An exposed arginine marks one end of this site on bL21, a protein of the bacterial large ribosomal subunit. In the starting antibody Fv, a phenylalanine and two aspartates from VH gather around it, while the other binding loops spread across β-strands bearing both aliphatic and charged side chains.

Target: MYAIVETGGMQFKVFPRHIIRVPKLDVEEGKRINLEKVLLLQDGKKTLIGSPEVKGAKVIAEVLSHGKEGKVVVFKMKKRKNYRRKRGHRQSYTDLLIKEVLGPKKT

Starting Fv: VH: QVQLVESGPEMRKPGESLKISCKTSGYNFDDFYIAWVRQLPGKGLQWMGIIYPRENFTRYHPSVQGHVTMSTDSSLTTAYLQWSSLKASDTGIYYCARDGDDDSDHDGFGSWGQGTLVTVSS VL: DIQLTQSPDSLAVSLGERATINCKSSQSLLNEDSGKDDLAWYQHKSGQPPKLLFFWGSNRASGVSDRFSGSGSGTDFTLTIDNLQAEDVALYYCQHTFVLPYNFGQGTKLEIK

Folding the sequences together gives this model.
Amino acid sequence: MYAIVETGGMQFKVFPRHIIRVPKLDVEEGKRINLEKVLLLQDGKKTLIGSPEVKGAKVIAEVLSHGKEGKVVVFKMKKRKNYRRKRGHRQSYTDLLIKEVLGPKKT
Amino acid sequence: QVQLVESGPEMRKPGESLKISCKTSGYNFDDFYIAWVRQLPGKGLQWMGIIYPRENFTRYHPSVQGHVTMSTDSSLTTAYLQWSSLKASDTGIYYCARDGDDDSDHDGFGSWGQGTLVTVSS
Amino acid sequence: DIQLTQSPDSLAVSLGERATINCKSSQSLLNEDSGKDDLAWYQHKSGQPPKLLFFWGSNRASGVSDRFSGSGSGTDFTLTIDNLQAEDVALYYCQHTFVLPYNFGQGTKLEIK
């Protein structure tokens, strides 16, 4: 079973027991959260497609850690005749352990 | 079938290094995590930590943080537990374990290595 | 961190009788959205690796005798062994997998009276 979730303006394919790295969330490490913006859910045989979301579906995750990725070099191509601007831009992230992928309520 | 086979018994002196292994088979190594669990003499089971091979993510129990290192080699489907400097208090049996079991996926530890006896004495 | 406290620390039970082991969590282990408790039970015999008995509180692992049962929810859990056999002499542990670190209880020693 897996789902497609949206968080931080990005989409992620999530499976139980996998770790995903998402845009930083304002949640303390060691806490559980729900990712409730589920766009698609696959339960092995059936695909539920959201309109725009699959109502009642959610993904339970544990917040493992927060951090920043390595510097991203951004090139300003409109200005680059002979200049490459090196700008340190570190994207903050949150690592989530996917605990459960839950479809709409049973029965 | 899921199998976890640990390296053999080890005898060391305090201050020596040691690396023990847990060779896995019968599943896709990168799809599951490995926990290490120890039993010190006269003590119960103690969860030491966990490693996720795919993400190379580790979390140690505070009591062993900074004292041990966990690692994996996905090409060998093997997890490792390592000390740079053993203490006599490290004497005990060390198990590796994988979540789930042969018949179902769940968050319990259904598959275990046979245990590695580590003896640290002067 | 979540702490698990087992009771009793040891017990002796006559063959054919019922053994009861309790586990209390410092926080709820219930996932309210799924109705599952992130608690497992293990049997540990000398010279063998631990054996999983139950996951999600009451779900029996493969190959575990129906003389064993797991029950409870939230913070209070019970392992029950009916018609006690000599082969049931072991240490028994609860463990949670709610949030890291996944601590074990201190263990309960079961002996034949």
């Amino acid at each position: 079973m897996y789902a497609i979730v949206e968080t931080g303006g990005m989409q992620f394919k999530v499976f139980p027991r996998h770790i995903i790295r998402v845009p930083k969330l304002d949640v303390e490490e060691g806490k559980r959260i729900n990712l409730e913006k589920v766009l698609l859910l696959q339960d092995g045989k059936k695909t539920l497609i959201g309109s725009p979301e699959v109502k009642g579906a959610k993904v339970i995750a544990e917040v493992l850690s927060h951090g920043k990725e390595g510097k991203v070099v951004v090139f300003k191509m409109k200005k680059r005749k002979n200049y490459r601007r090196k700008r340190g831009h570190r994207q903050s992230y949150t690592d989530l352990l996917i605990k459960e992928v839950l479809g709409p309520k049973k029965t | 079938q899921v199998q976890l086979v640990e390296s053999g018994p080890e005898m060391r002196k305090p201050g020596e290094s040691l690396k023990i292994s847990c060779k896995t088979s019968g599943y896709n190594f990168d799809d599951f995590y490995i926990a290490w669990v120890r039993q010190l003499p006269g003590k119960g089971l103690q969860w030491m930590g966990i490693i996720y091979p795919r993400e190379n993510f580790t979390r140690y129990h505070p009591s062993v943080q900074g004292h041990v290192t966990m690692s994996t080699d996905s090409s060998l489907t093997t997890a490792y537990l390592q000390w740079s400097s053993l203490k006599a208090s490290d004497t005990g049996i060390y198990y590796c374990a994988r979540d789930g079991d042969d018949d179902s996926d769940h968050d319990g530890f259904g598959s275990w290595g046979q245990g590695t006896l580590v003896t640290v004495s002067s | 961190d979540i702490q698990l406290t087992q009771s009793p620390d040891s017990l002796a039970v006559s063959l054919g009788e019922r053994a009861t082991i309790n586990c209390k969590s410092s926080q709820s282990l219930l996932n309210e959205d799924s109705g599952k408790d992130d608690l497992a039970w293990y049997q540990h015999k000398s010279g063998q690796p631990p054996k999983l008995l139950f996951f999600w509180g009451s779900n029996r692992a493969s190959g575990v005798s129906d003389r064993f049962s797991g029950s409870g929810s939230g913070t209070d859990f019970t392992l029950t062994i009916d018609n006690l056999q000599a082969e049931d002499v072991a240490l028994y542990y609860c463990q949670h997998t709610f949030v890291l670190p996944y601590n074990f209880g201190q263990g309960t020693k079961l002996e034949i009276k």

Nothing here is measured: the structures are predicted, and each effect on binding reflects a model's assessment of the interface. Numbering is sequential along each chain. Binder residues carry VH or VL, and all others belong to the target. Each mutant is built on and compared with the reference, the best design so far.

## Mutant 1: VL N31G + L100F

VL Asn31 in CDR-L1 hydrogen-bonds to Arg32, and the backbone of VL Leu100 in CDR-L3 bonds to Glu62. Predicted binding is sharply reduced, and the starting design remains the reference. The mutant has no reliable pose to inspect, so the missing amide, a more flexible loop and the bulkier ring all remain possible causes.

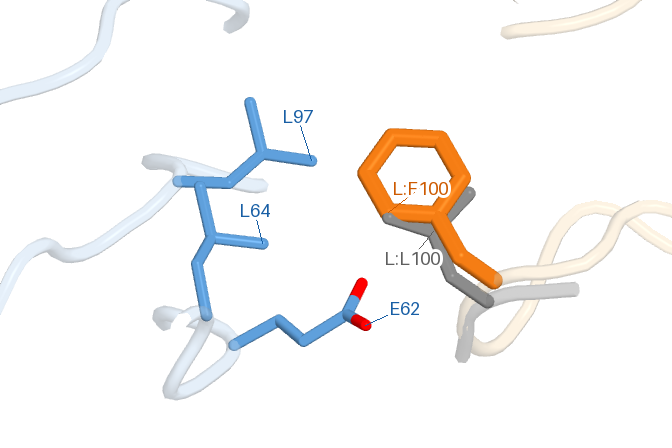
VL L100F is shown with the old side chain gray, the new one orange, and target Glu62, Leu64 and Leu97 blue. In every panel, a dashed line is a polar contact in that particular model; only those that persist from model to model count as bonds in the text.

## Mutant 2: VH F32Y + VL V99E

VH Phe32 in CDR-H1 rests against Arg17, while VL Val99 sits among Gly30, Arg32 and Glu62. The pair greatly reduces predicted binding and is dropped. The model cannot place the Fv with confidence. A carboxylate beside Glu62 could be repelled, though the added tyrosine hydroxyl may also contribute.

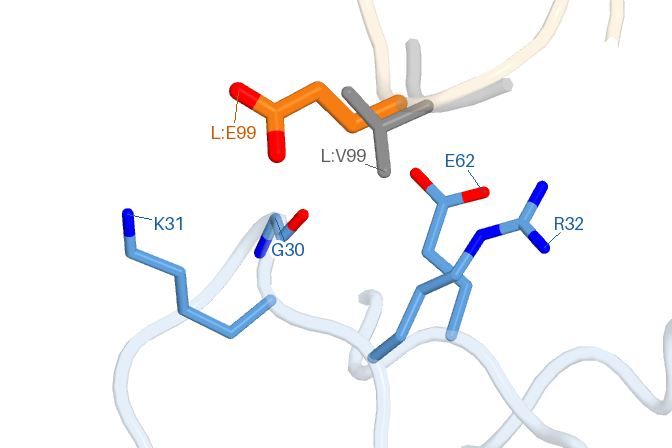
VL V99E is shown among Gly30, Lys31, Arg32 and Glu62.

## Mutant 3: VH D31S

VH Asp31 only grazes His18. With serine, predicted binding is essentially unchanged, and the reference stands. The serine brushes Arg17, and VH Arg54 loses its hydrogen bond to His18, suggesting that neither the aspartate nor that bond matters much.

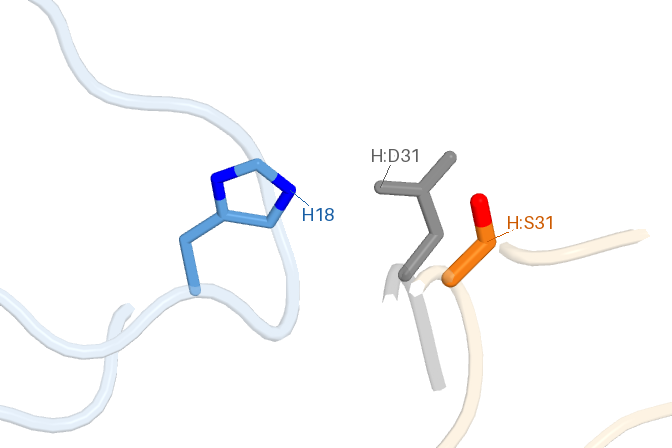
VH D31S is shown beside His18.

## Mutant 4: VH E55V + VL S34K

VH Glu55 in CDR-H2 lies against Ile19 and hydrogen-bonds to its backbone. VL Ser34 bonds to Glu100 and contacts Leu102. Predicted binding is strongly reduced, so neither mutation is kept. No dependable complex emerges; each substitution removes a hydrogen-bonding group from its partner, and either could be responsible.

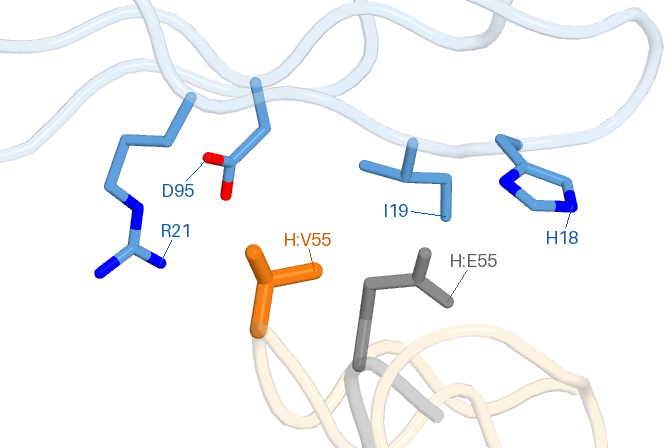
VH E55V is shown with His18, Ile19, Arg21 and Asp95.

## Mutant 5: VL D33I + L100K

VL Asp33 forms a salt bridge with Lys58 and a hydrogen bond with Asn34, while VL Leu100 holds Glu62 through its backbone. Predicted binding is much reduced, and the reference stays. The binding mode is uncertain, but isoleucine cannot replace the aspartate's polar interactions, and the lysine may carry a cost of its own.

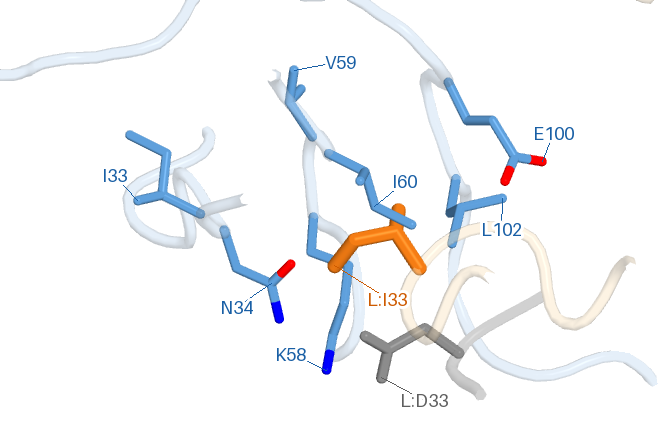
VL D33I, laid onto the reference pose, is shown near Asn34, Lys58 and Ile60.

## Mutant 6: VL N31S + F98W

Both original residues engage Arg32, VL Asn31 by a hydrogen bond and VL Phe98 by packing. Predicted binding is improved, and this mutant becomes the reference.

VL Ser31 now bonds to Glu100, while VL Trp98 keeps the packing and adds a backbone hydrogen bond to Arg32. In this model VL Asp33 lets go of Asn34, and VL Lys36 loses its salt bridge to Glu100. A broad indole plausibly suits the arginine's flat, charged end, but the two mutations' contributions cannot be separated.

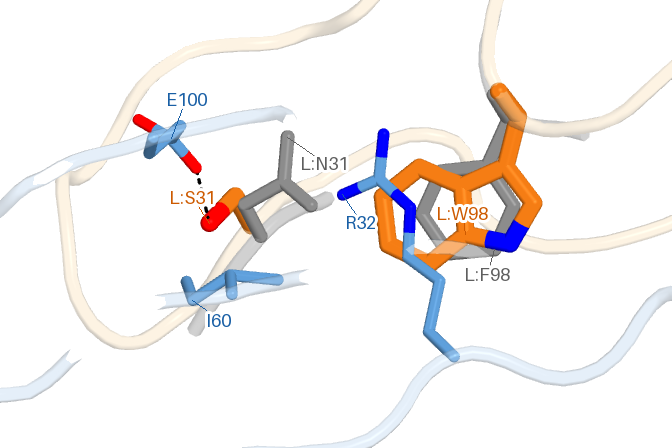
VL N31S + F98W is shown with Arg32, Ile60 and Glu100.

## Mutant 7: VH E55F

In the current reference, VH Glu55 simply leans on Ile19. Phenylalanine improves predicted binding and is carried forward.

The ring spans Ile19, Ile20 and Arg21. Nearby, VH Asp31 and VH Tyr52 gain packing with His18, and VH Tyr33 with Leu97, although VH Phe57 leaves Ile19. This gain belongs to one mutation, probably because an aromatic ring covers the strand's nonpolar surface without the cost of stripping water from a carboxylate.

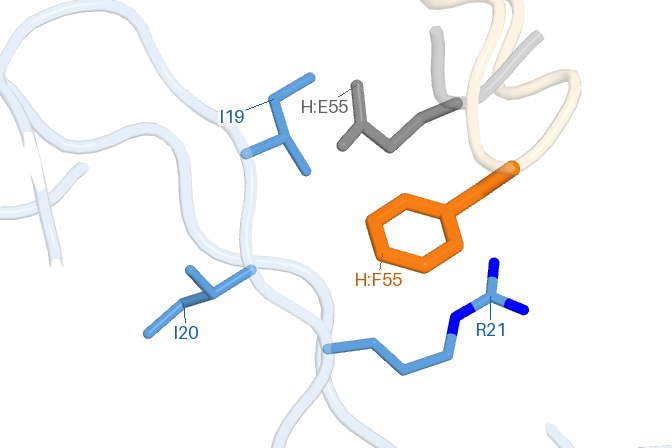
VH E55F is shown against Ile19, Ile20 and Arg21.

## Mutant 8: VH F32I + Y52R

VH Phe32 contacts Arg17, and VH Tyr52 covers His18 and Ile19 while bonding to the Ile19 backbone. Predicted binding is reduced, and the pair is set aside. VH Ile32 makes no lasting contact, while VH Arg52 and VH Tyr33 bond to the Arg17 backbone. Those bonds apparently fail to repay the packing lost at Arg17, His18, Ile20 and Leu97.

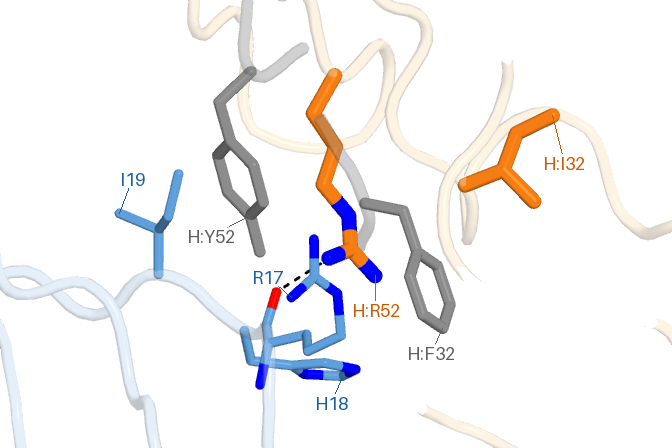
VH F32I + Y52R is shown with Arg17, His18 and Ile19.

## Mutant 9: VH Y52S + VL T97V

VH Tyr52 again starts against His18 and Ile19, and VL Thr97 uses its backbone to bond to Lys99. Together the mutations improve predicted binding, and both enter the reference.

VH Ser52 scarcely reaches Ile19, and VL Val97 retains the backbone bond. VH Phe32 picks up His18 and VH Phe57 picks up Ser65, though VL Asp38 approaches the like-charged Glu100. The smaller serine may let neighbouring rings settle, but the contacts do not show which mutation helps.

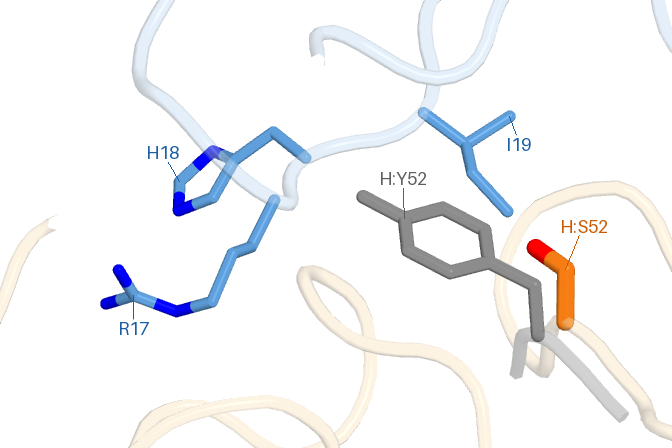
VH Y52S is shown beside Arg17, His18 and Ile19.

## Mutant 10: VH G100N + VL S34N

VH Gly100 in CDR-H3 makes glancing contact with Arg17, and VL Ser34 meets Glu100 and Leu102. Predicted binding is severely reduced, so the reference holds. There is no trustworthy pose to explain why. Both positions gain bulk, and crowding at either, or loss of a backbone shape that needs glycine, is conceivable.

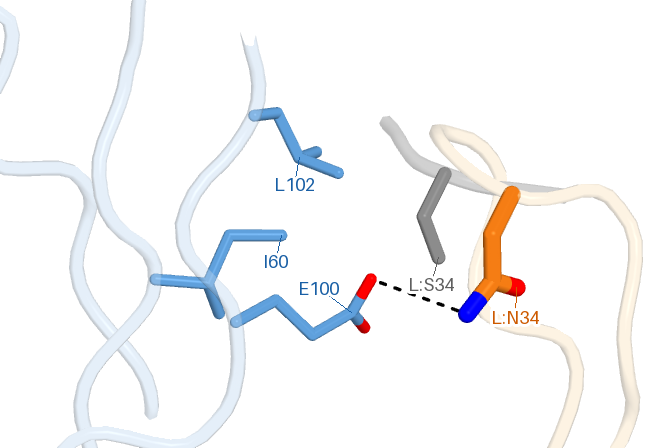
VL S34N is shown with Ile60, Glu100 and Leu102.

## Mutant 11: VL Y102H

VL Tyr102 in CDR-L3 lies against Glu62 and hydrogen-bonds to both it and Lys99. Histidine reduces predicted binding and is not retained. It only skims Glu62 and Leu97, and VL Trp98 loses a backbone bond to Lys99. The shorter side chain seems unable to bridge the charged pair as the tyrosine hydroxyl does.

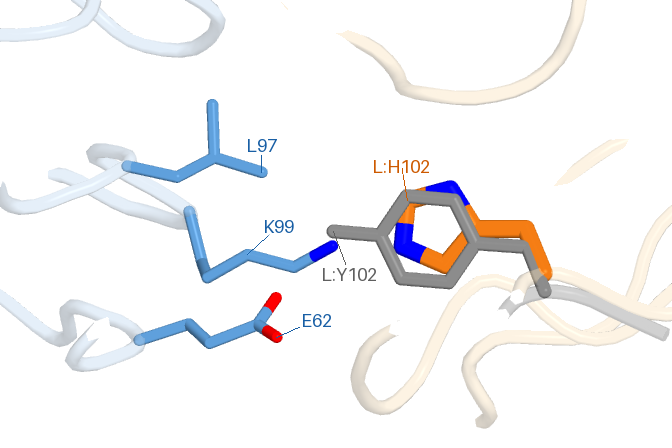
VL Y102H is shown near Glu62, Leu97 and Lys99.

## Mutant 12: VH Y33F + I34L

VH Tyr33 rests on Ile19 and Leu97, whereas VH Ile34 has no consistent target contact. Predicted binding is about unchanged, leaving the reference in place. VH Phe33 keeps both contacts, so the ring appears sufficient. Elsewhere, gains such as a salt bridge from VH Asp107 to Arg17 may offset losses such as CDR-H1 packing against His18.

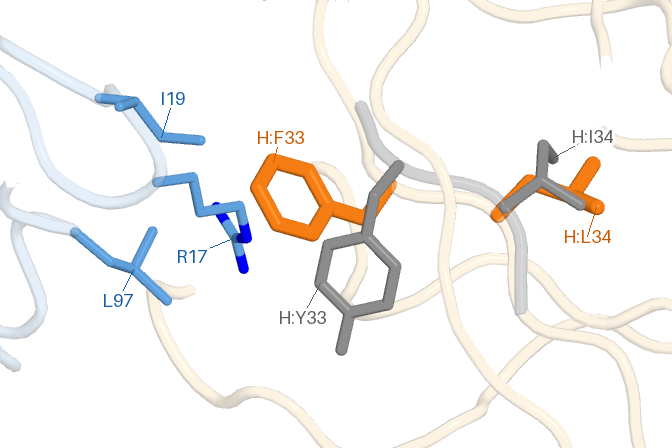
VH Y33F + I34L is shown with Arg17, Ile19 and Leu97, the reference laid onto the new pose.

## Mutant 13: VH F32N + VL L100I

VH Phe32 now covers Arg17 and His18, and VL Leu100 still bonds to Glu62. Predicted binding is reduced, and neither change is adopted. VL Ile100 preserves the backbone bond, but VH Asn32 disengages, and packing at Ile20 and Leu97 is lost. The resemblance to mutant 8 implicates the missing ring, although neither mutant isolates it.

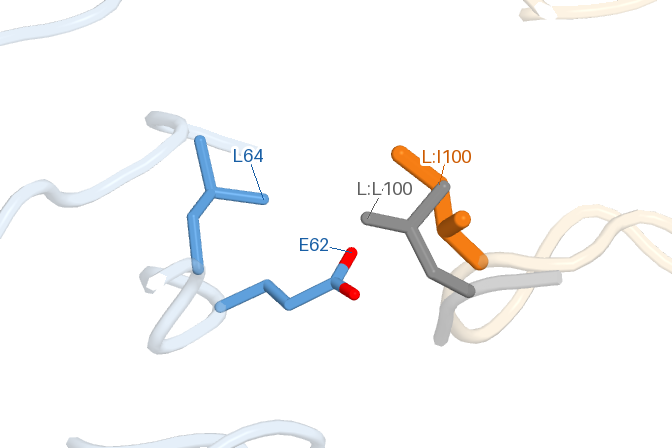
VL L100I is shown beside Glu62 and Leu64.

## Mutant 14: VH Y33F

The sole change removes the hydroxyl from VH Tyr33, which lies on Ile19 and Leu97. Predicted binding is effectively unchanged, and the reference keeps tyrosine. The contacts shift just as in mutant 12, suggesting that the hydroxyl is dispensable and that VH I34L has little effect.

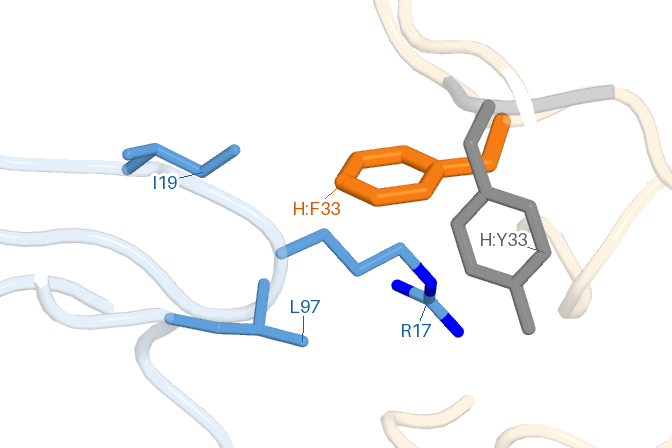
VH Y33F is shown with Arg17, Ile19 and Leu97, the reference superposed on the mutant pose.

## Mutant 15: VL L100R

VL Leu100, bonded to Glu62 through its main chain, becomes arginine. Predicted binding is greatly reduced, and leucine stays.

The backbone bond survives, the arginine forms a salt bridge with Glu62, and CDR-H3 aspartates gain bridges to Arg17 and Lys99. However, CDR-H1 loses packing with His18, and VH Phe55 with Ile20. Those same losses are tolerated in mutant 14, so the contacts do not explain the drop. One possibility is the cost of fitting a long, charged side chain near Leu64 and Leu97.

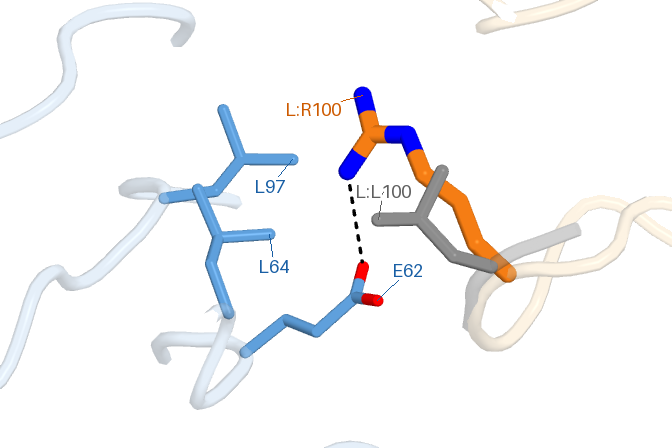
VL L100R is shown with Glu62, Leu64 and Leu97.

## The final design

The best design is mutant 9, which carries VH Y52S + E55F and VL N31S + T97V + F98W. Its interface is modelled confidently, and predicted binding is greatly improved over the start.

Final Fv: VH: QVQLVESGPEMRKPGESLKISCKTSGYNFDDFYIAWVRQLPGKGLQWMGIISPRFNFTRYHPSVQGHVTMSTDSSLTTAYLQWSSLKASDTGIYYCARDGDDDSDHDGFGSWGQGTLVTVSS VL: DIQLTQSPDSLAVSLGERATINCKSSQSLLSEDSGKDDLAWYQHKSGQPPKLLFFWGSNRASGVSDRFSGSGSGTDFTLTIDNLQAEDVALYYCQHVWVLPYNFGQGTKLEIK

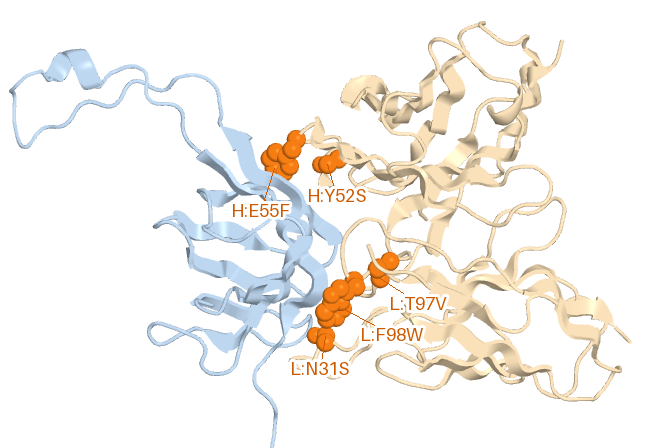
The final complex is shown with the target pale blue, the binder pale orange, and side chains that differ from the start as orange spheres.

## What bL21 wants from a binder

On the VH side, the predictions favor aromatic cover along the strand from Arg17 to Arg21. VH Phe55 has the clearest support, and VH Phe32 appears worth keeping beside Arg17, which CDR-H3 also holds through backbone hydrogen bonds. VH position 33 accepts tyrosine or phenylalanine, VH position 31 tolerates serine, and a small VH Ser52 is favored together with VL Val97.

On the VL side, they favor VL Trp98 against Arg32, paired with VL Ser31, along with VL Tyr102 bridging Glu62 and Lys99 and leucine at VL position 100. VL Asp33, VL Ser34, VL Val99 and VH Gly100 are prudent to retain, though that evidence comes only from double mutants. The predictions argue against shortening VL Tyr102 or putting charged side chains at VL positions 99 and 100, even where a salt bridge is available.